Nanobody substitutions against a DUF6854 domain from Reyranella

A phenylalanine on a helix marked the site on this target, a DUF6854 domain-containing protein from Reyranella. All structures and outcomes here were computer predictions, not measurements. Numbering runs sequentially along each chain, without an antibody scheme.

Target: MTVTVVTRWTTPDAAASTAIAKRSKALWMKNGALDVRLNQIFTGPDTGNWLFIVVFADMAAYAKSFSTVSGSPDLQALLAENAKVGAVMHERMLLVGADI

Starting nanobody: DVQLVESGGGVVQPGGSLRLSCVASGYSLDNFLVGWYRQAPGKEREKVAHILFSSAIIYADSAKGRFTISRDESKNTVYLQMNSLRPEDTAAYYCRAANIDTFAIYWGQGTLVTVSS

In silico complex, binder last:
Amino acid sequence: MTVTVVTRWTTPDAAASTAIAKRSKALWMKNGALDVRLNQIFTGPDTGNWLFIVVFADMAAYAKSFSTVSGSPDLQALLAENAKVGAVMHERMLLVGADI
Amino acid sequence: DVQLVESGGGVVQPGGSLRLSCVASGYSLDNFLVGWYRQAPGKEREKVAHILFSSAIIYADSAKGRFTISRDESKNTVYLQMNSLRPEDTAAYYCRAANIDTFAIYWGQGTLVTVSS
């Protein structure tokens, strides 16, 4: 069952945040992610917010990736850059795929 | 803050067994990736085993088949059962807890394992 991590963000500087997200995608793809996407919410109550989406094959693949990425200098740099831009994470969800 | 206390290290003969414990205080480890790392003299710290949600378990190649990571949620404790120990397993063993939501990382102070004849 796939595992998907979704984080919802606001940012005062979409261009800067998009550049950071591109680098974050490279980091996660290098570390076991199957796919990484950045979506802007187009309708609904959180319109204009951003979703950063990372997909893993299963919970073990996620745990392995996180064991490498958490505490890494590359991740710490990306988190610091997000903070400097003023990007704010409002939600984080770990989703487990249902068999359909 | 989470405080991690390792125990269970000691001196054993080759082929022997030890069970390491990592007890957390302050917060539940429910949303933490918890792992054992080791560092032999003159070497870099390396991963040994990790556990998330009591079911997502990762072993380093050197540990597969010999070591077992597990957790007891009621005691907020993670174990490393080490069997068939070899001299090359001699190291300081450290518990690491990484919060999957905040990315906060906590380390224990370590417990020494010596495997010698």

That phenylalanine, the target's Phe66, initially met the binder's Leu33, Ile100 and Phe103. CDR2 covered the target's helix from Met59 to Ser67, while CDR3 reached its Ser70 loop and strand residue Arg92.

In the first trial, Asn99→Ser in CDR3 seemed to help predicted binding. Both side chains only grazed the target's Phe66. The binder's Phe103 gained contact with the target's Met89, so the smaller residue may have let the loop settle differently. This variant became the running best.

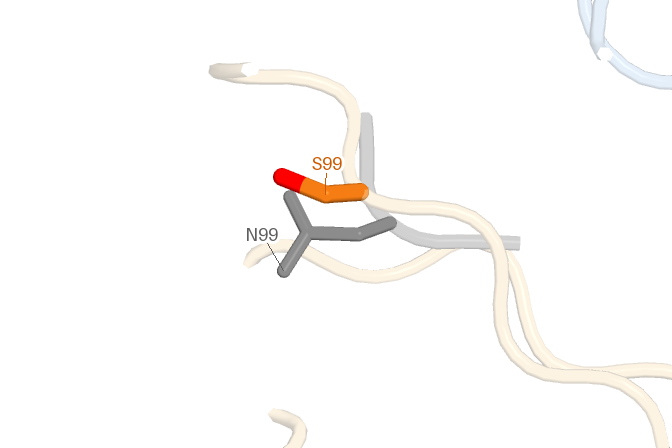
Asn99→Ser, with no target residue close enough to draw; close-ups show old side chains gray, new ones orange and target residues blue. Only one of the repeated predictions is pictured each time, with dashes for its possible hydrogen bonds; a bond that most other predictions lack is treated as absent in the text.

Bearing Phe53→Val/Phe103→Tyr, the binder was predicted to bind far less strongly. In CDR2, valine scarcely reached the target's Met59, which phenylalanine had covered. In CDR3, tyrosine hydrogen-bonded to the target's Arg92 but lost its Trp28 and Met89. A hydroxyl may have suited that largely nonpolar pocket poorly, though either substitution could have been responsible.

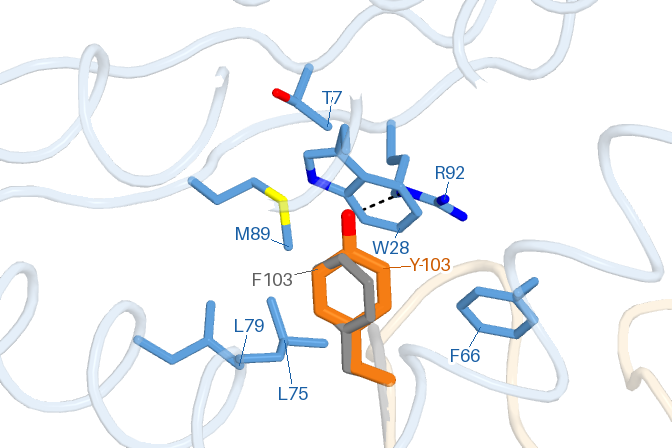
Phe103→Tyr among the target's Trp28, Phe66, Leu75, Leu79, Met89 and Arg92.

Relative to the running best, Arg96→Thr/Phe103→Tyr greatly weakened the modelled association. The binder's Arg96, in CDR3, had hydrogen-bonded to the side chain and backbone of the target's Ser70, whereas the shorter threonine made no lasting contact. Tyr103 behaved as before. Its presence in both losses cast suspicion on it without isolating it.

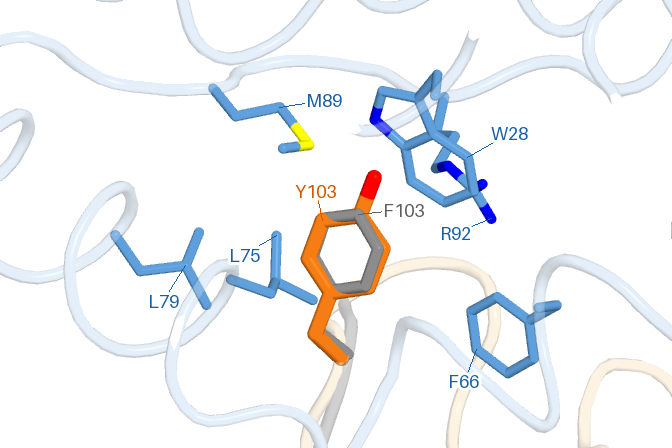
Phe103→Tyr beside the target's Trp28, Phe66, Met89 and Arg92.

What Phe103→Leu/Ile105→Val produced was tighter predicted binding. Leucine kept the target's Phe66, Leu79 and Arg92 but gave up Trp28, Leu75 and Met89, while valine, also in CDR3, kept the target's Ser70 and released Gly71. The binder's Ala98 now met the target's Phe66, and its Leu52 met Met59, suggesting that smaller side chains allowed closer seating elsewhere. Both were carried forward.

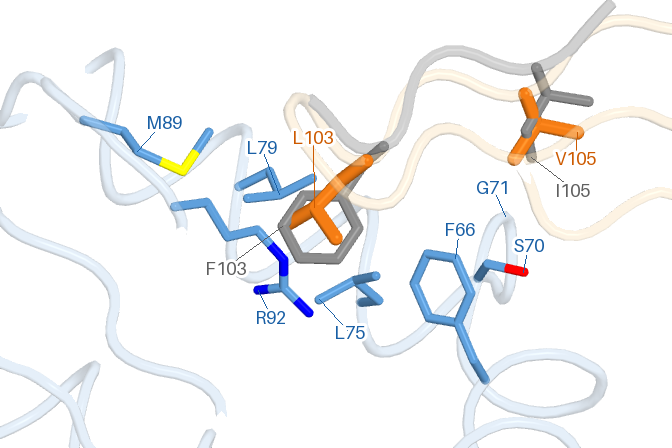
Phe103→Leu/Ile105→Val near the target's Phe66, Ser70, Gly71, Leu79 and Arg92.

For Leu103→Lys, the computed result was a large loss relative to the running best. Leucine had lain against the target's Phe66, Leu79 and Arg92, and with lysine no reliable binding pose emerged. Burying a positive charge among hydrophobic residues, beside an arginine, was the likely cost.

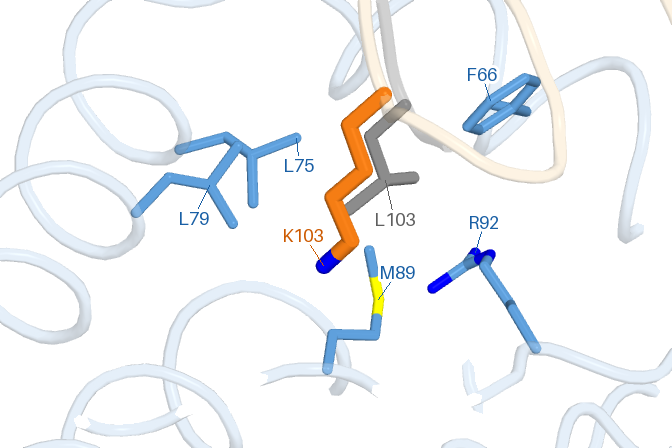
Leu103→Lys, laid onto the earlier pose, with the target's Phe66, Leu79 and Arg92.

The Ala56→Ile/Asp101→Tyr change seemed to do little to predicted binding. Isoleucine in CDR2 added the target's Ala60 to the existing Met59 contact, while tyrosine in CDR3 only brushed the target's Met89 and Arg92, as aspartate had. Both positions apparently had room for bulk without rewarding it, and neither substitution was kept.

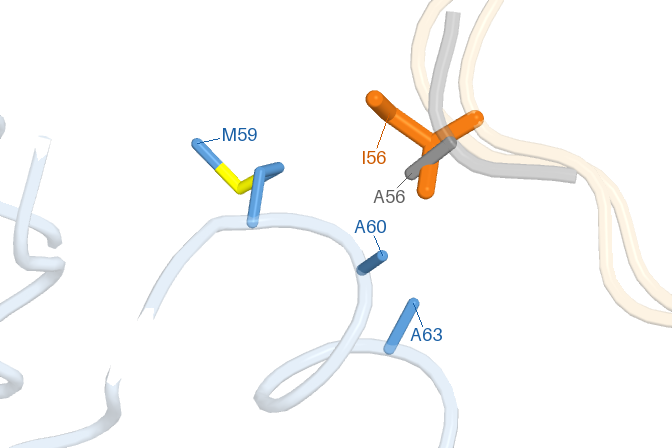
Ala56→Ile beside the target's Met59, Ala60 and Ala63.

With Phe53→Gln/Ala56→Met, the binder was expected to bind less strongly. Methionine reached the target's Met59 and Ala60, but polar glutamine lost the ring's contact with Met59, and the binder's Leu52 came away from the target's Met59 and Ala63. Since a larger residue had been tolerated at 56, glutamine was the likelier cause.

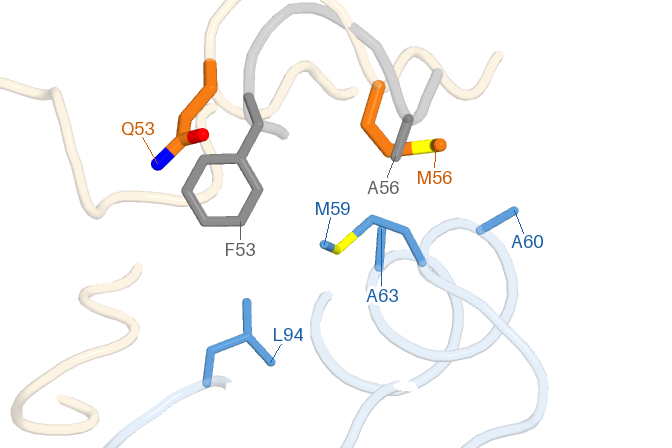
Phe53→Gln/Ala56→Met with the target's Met59, Ala60, Ala63 and Leu94.

Compared with the running best, Leu33→Phe/Leu52→Met sharply weakened the predicted association. Phenylalanine in CDR1 added the target's Ala63 to Phe66 and Ser67, and methionine in CDR2 traded the target's Met59 for Phe66. The binder's framework Lys47 lost its hydrogen bonds to the target's Ser67 and Thr68 side chains, bonding to the Ser67 backbone instead. The pair may have displaced the binder along the helix.

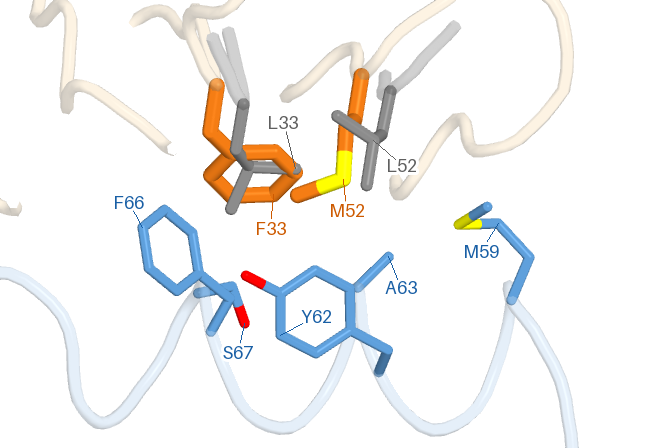
Leu33→Phe/Leu52→Met against the target's Met59, Tyr62, Ala63, Phe66 and Ser67.

Asp101→Ser produced essentially unaltered binding in the model and was not kept. Aspartate had skimmed the target's Met89 and Arg92, and serine skimmed only Arg92. The negative charge apparently contributed little despite the nearby arginine.

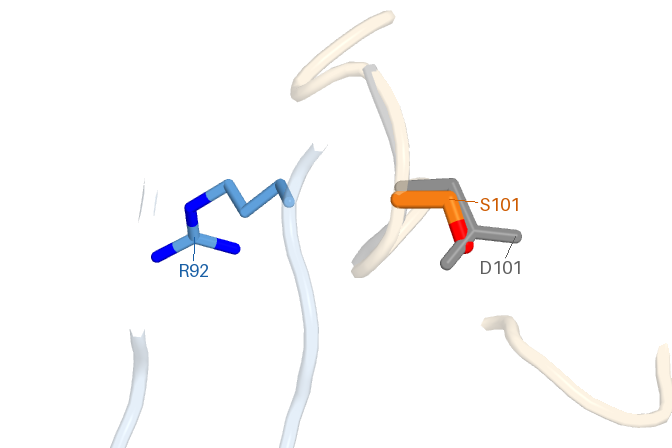
Asp101→Ser near the target's Arg92.

For Ser55→Thr/Ile58→Asp in CDR2, the predicted result was a gain over the running best. Neither residue at 55 held a target contact, and aspartate gave up isoleucine's contacts with the target's Ala63 and Lys64. The binder's His50 shifted from the target's Ser67 toward Ala63. Attraction between aspartate and the target's Lys64 was conceivable, but no steady bond appeared, leaving the gain unexplained. Both substitutions were carried forward.

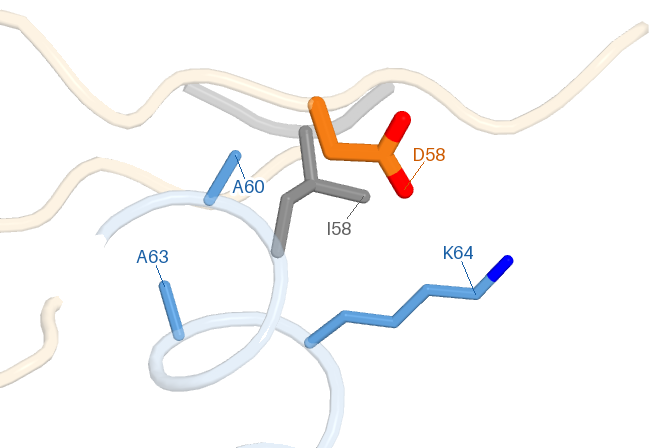
Ile58→Asp near the target's Ala60, Ala63 and Lys64.

The Leu52→Glu/Ile100→Ser change seemed to hurt predicted binding badly, leaving no dependable pose. Leucine had covered the target's Met59, Tyr62 and Ala63. Isoleucine, in CDR3, had covered the target's Tyr62, Phe66 and Leu94, with a backbone hydrogen bond to Arg92. Making both polar probably stripped the interface of its hydrophobic centre, though their shares were inseparable.

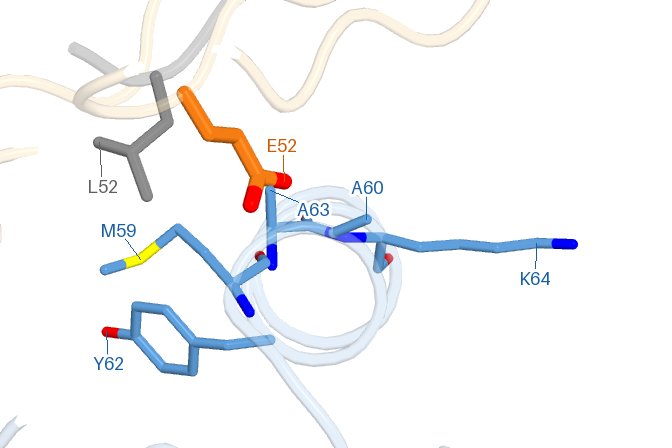
Leu52→Glu, laid onto the earlier pose, with the target's Met59, Tyr62 and Ala63.

Carrying His50→Leu/Val105→Asn, the binder was modelled as binding much less strongly. Leucine in CDR2 touched the target's Ser67 instead of Ala63 and Lys64. Asparagine replaced valine's nonpolar contact with a hydrogen bond to the target's Ser70, while the binder's Arg96 lost its bond to that side chain and Lys47 lost its bond to Ser67. The new bond may have come at the expense of better ones.

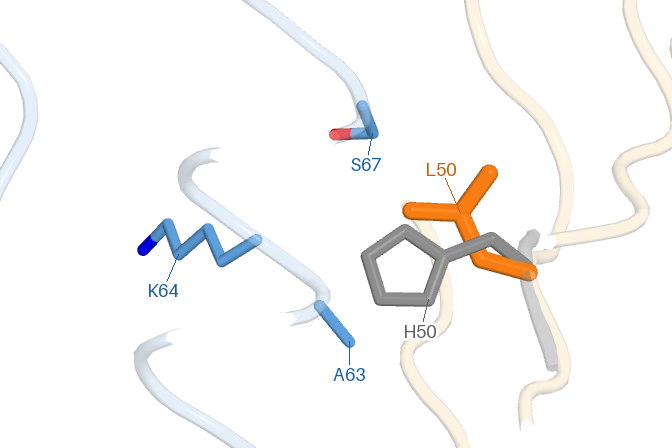
His50→Leu beside the target's Ala63, Lys64 and Ser67.

Relative to the running best, His50→Tyr did not appreciably alter the predicted association and was not kept. Tyrosine retained the target's Ala63 and Lys64, added Ser67 and hydrogen-bonded to the Lys64 backbone. The binder's Leu52 lost the target's Met59, which may have offset those additions.

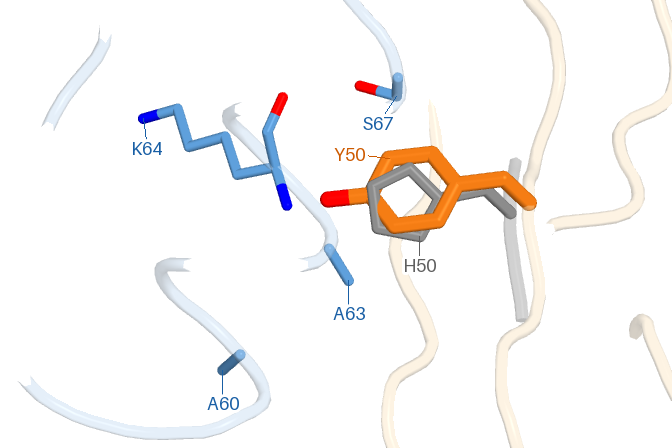
His50→Tyr along the target's Ala60, Ala63, Lys64 and Ser67.

What Ser28→Thr/Leu103→Phe gave was about the same computed binding, and the running best stood. Position 28, in CDR1, stayed clear of the target. Phenylalanine kept the target's Phe66 and Arg92 and exchanged Leu79 and Met89 for Trp28 and Leu75. The pocket apparently accepted either hydrophobic residue, a reason not to credit leucine alone for the earlier gain.

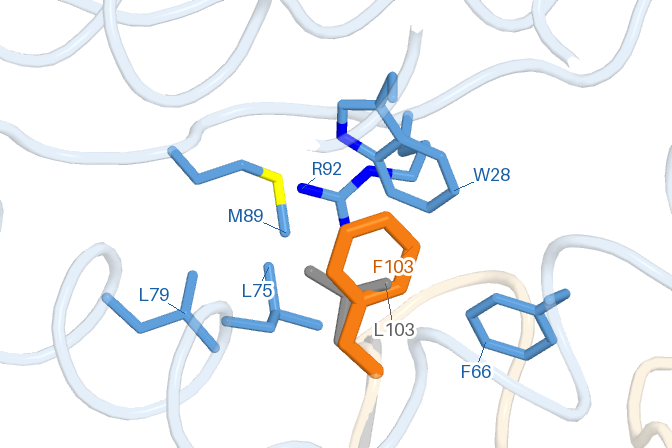
Leu103→Phe among the target's Trp28, Phe66, Leu75, Leu79, Met89 and Arg92.

For Leu52→Ala/Phe53→Leu, the prediction was a steep loss against the running best, with no trustworthy pose. The original CDR2 pair had covered the target's Met59, Tyr62, Ala63 and Leu94. Both replacements were nonpolar but smaller, suggesting that this patch needed volume as well as hydrophobicity.

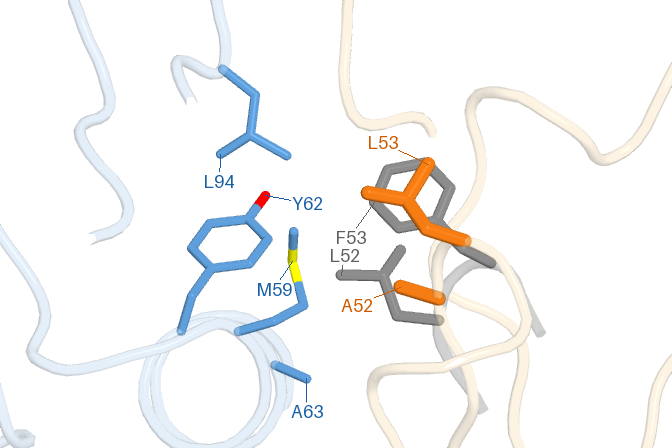
Leu52→Ala/Phe53→Leu with the target's Met59, Tyr62, Ala63 and Leu94.

Ala98→Tyr in CDR3 seemed to hurt predicted binding severely. Alanine had rested against the target's Phe66. Tyrosine kept that contact and extended to the target's Ser70, while the binder's Arg96 lost its hydrogen bonds there. The ring probably crowded the arginine away.

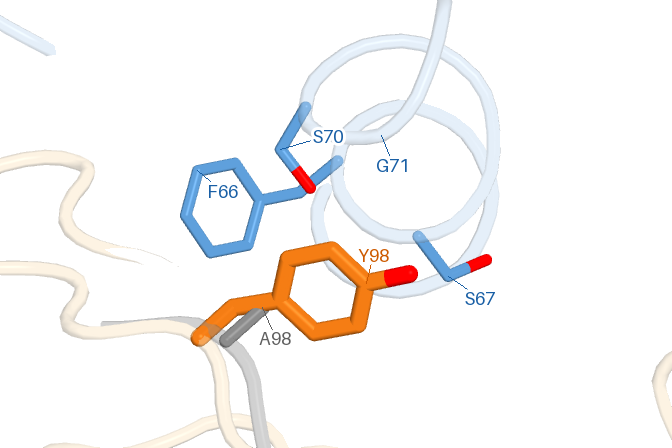
Ala98→Tyr near the target's Phe66, Ser67, Ser70 and Gly71.

Bearing Phe53→Leu/Ala98→Val, the binder was predicted to bind far more weakly. Leucine kept the target's Met59 but lost Leu94. Valine, like tyrosine, reached beyond the target's Phe66 to Ser70, and the binder's Val105 and Ile100 lost the target's Ser70 and Tyr62, respectively. Crowding at 98, thinner coverage at 53, or both could have explained it.

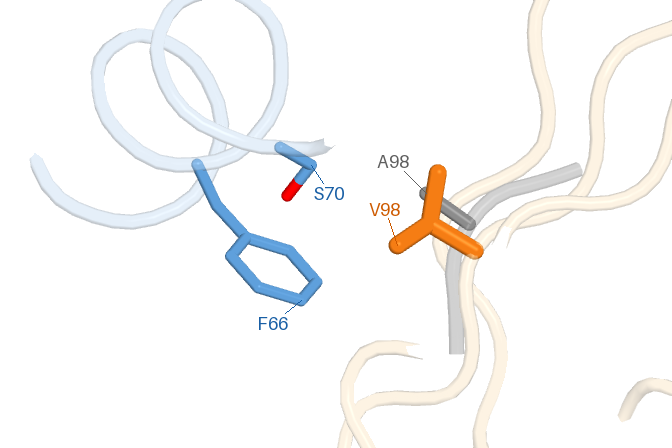
Ala98→Val beside the target's Phe66 and Ser70.

The best design overall carried Ser55→Thr/Ile58→Asp/Asn99→Ser/Phe103→Leu/Ile105→Val. It had a confidently modelled interface and far better predicted binding than the start.

Final nanobody: DVQLVESGGGVVQPGGSLRLSCVASGYSLDNFLVGWYRQAPGKEREKVAHILFSTAIDYADSAKGRFTISRDESKNTVYLQMNSLRPEDTAAYYCRAASIDTLAVYWGQGTLVTVSS

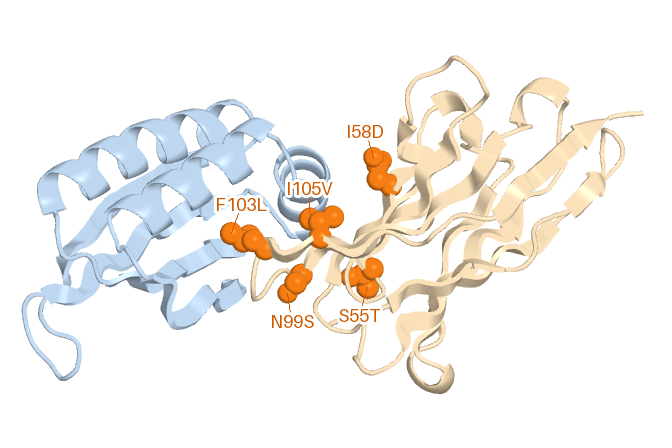
The final complex, with the target pale blue, the binder pale orange and side chains differing from the start as orange spheres.

The predictions favored hydrophobic coverage of the target's Phe66 by the binder's Leu33, Ile100, a small Ala98, and leucine or phenylalanine at 103. They also favored the binder's bulky Leu52 and Phe53 over the target's Met59, Tyr62, Ala63 and Leu94. The preferred polar contacts ran from the binder's Arg96 to the target's Ser70, from Lys47 to Ser67, and from the Ile100 backbone to Arg92. Binder position 50 accepted histidine or tyrosine, valine served at 105, and 56 and 101 appeared permissive.

The clearest things to avoid, because they were tested alone, were lysine at binder position 103 and a large ring at 98. Tyrosine at 103, smaller or polar residues at 52 and 53, polar ones at 100 and 105, and removal of Arg96 were disfavored only in paired substitutions. Overall, the predictions favored a close nonpolar fit that preserved the hydrogen bonds to the target's Ser70 over simply adding contacts.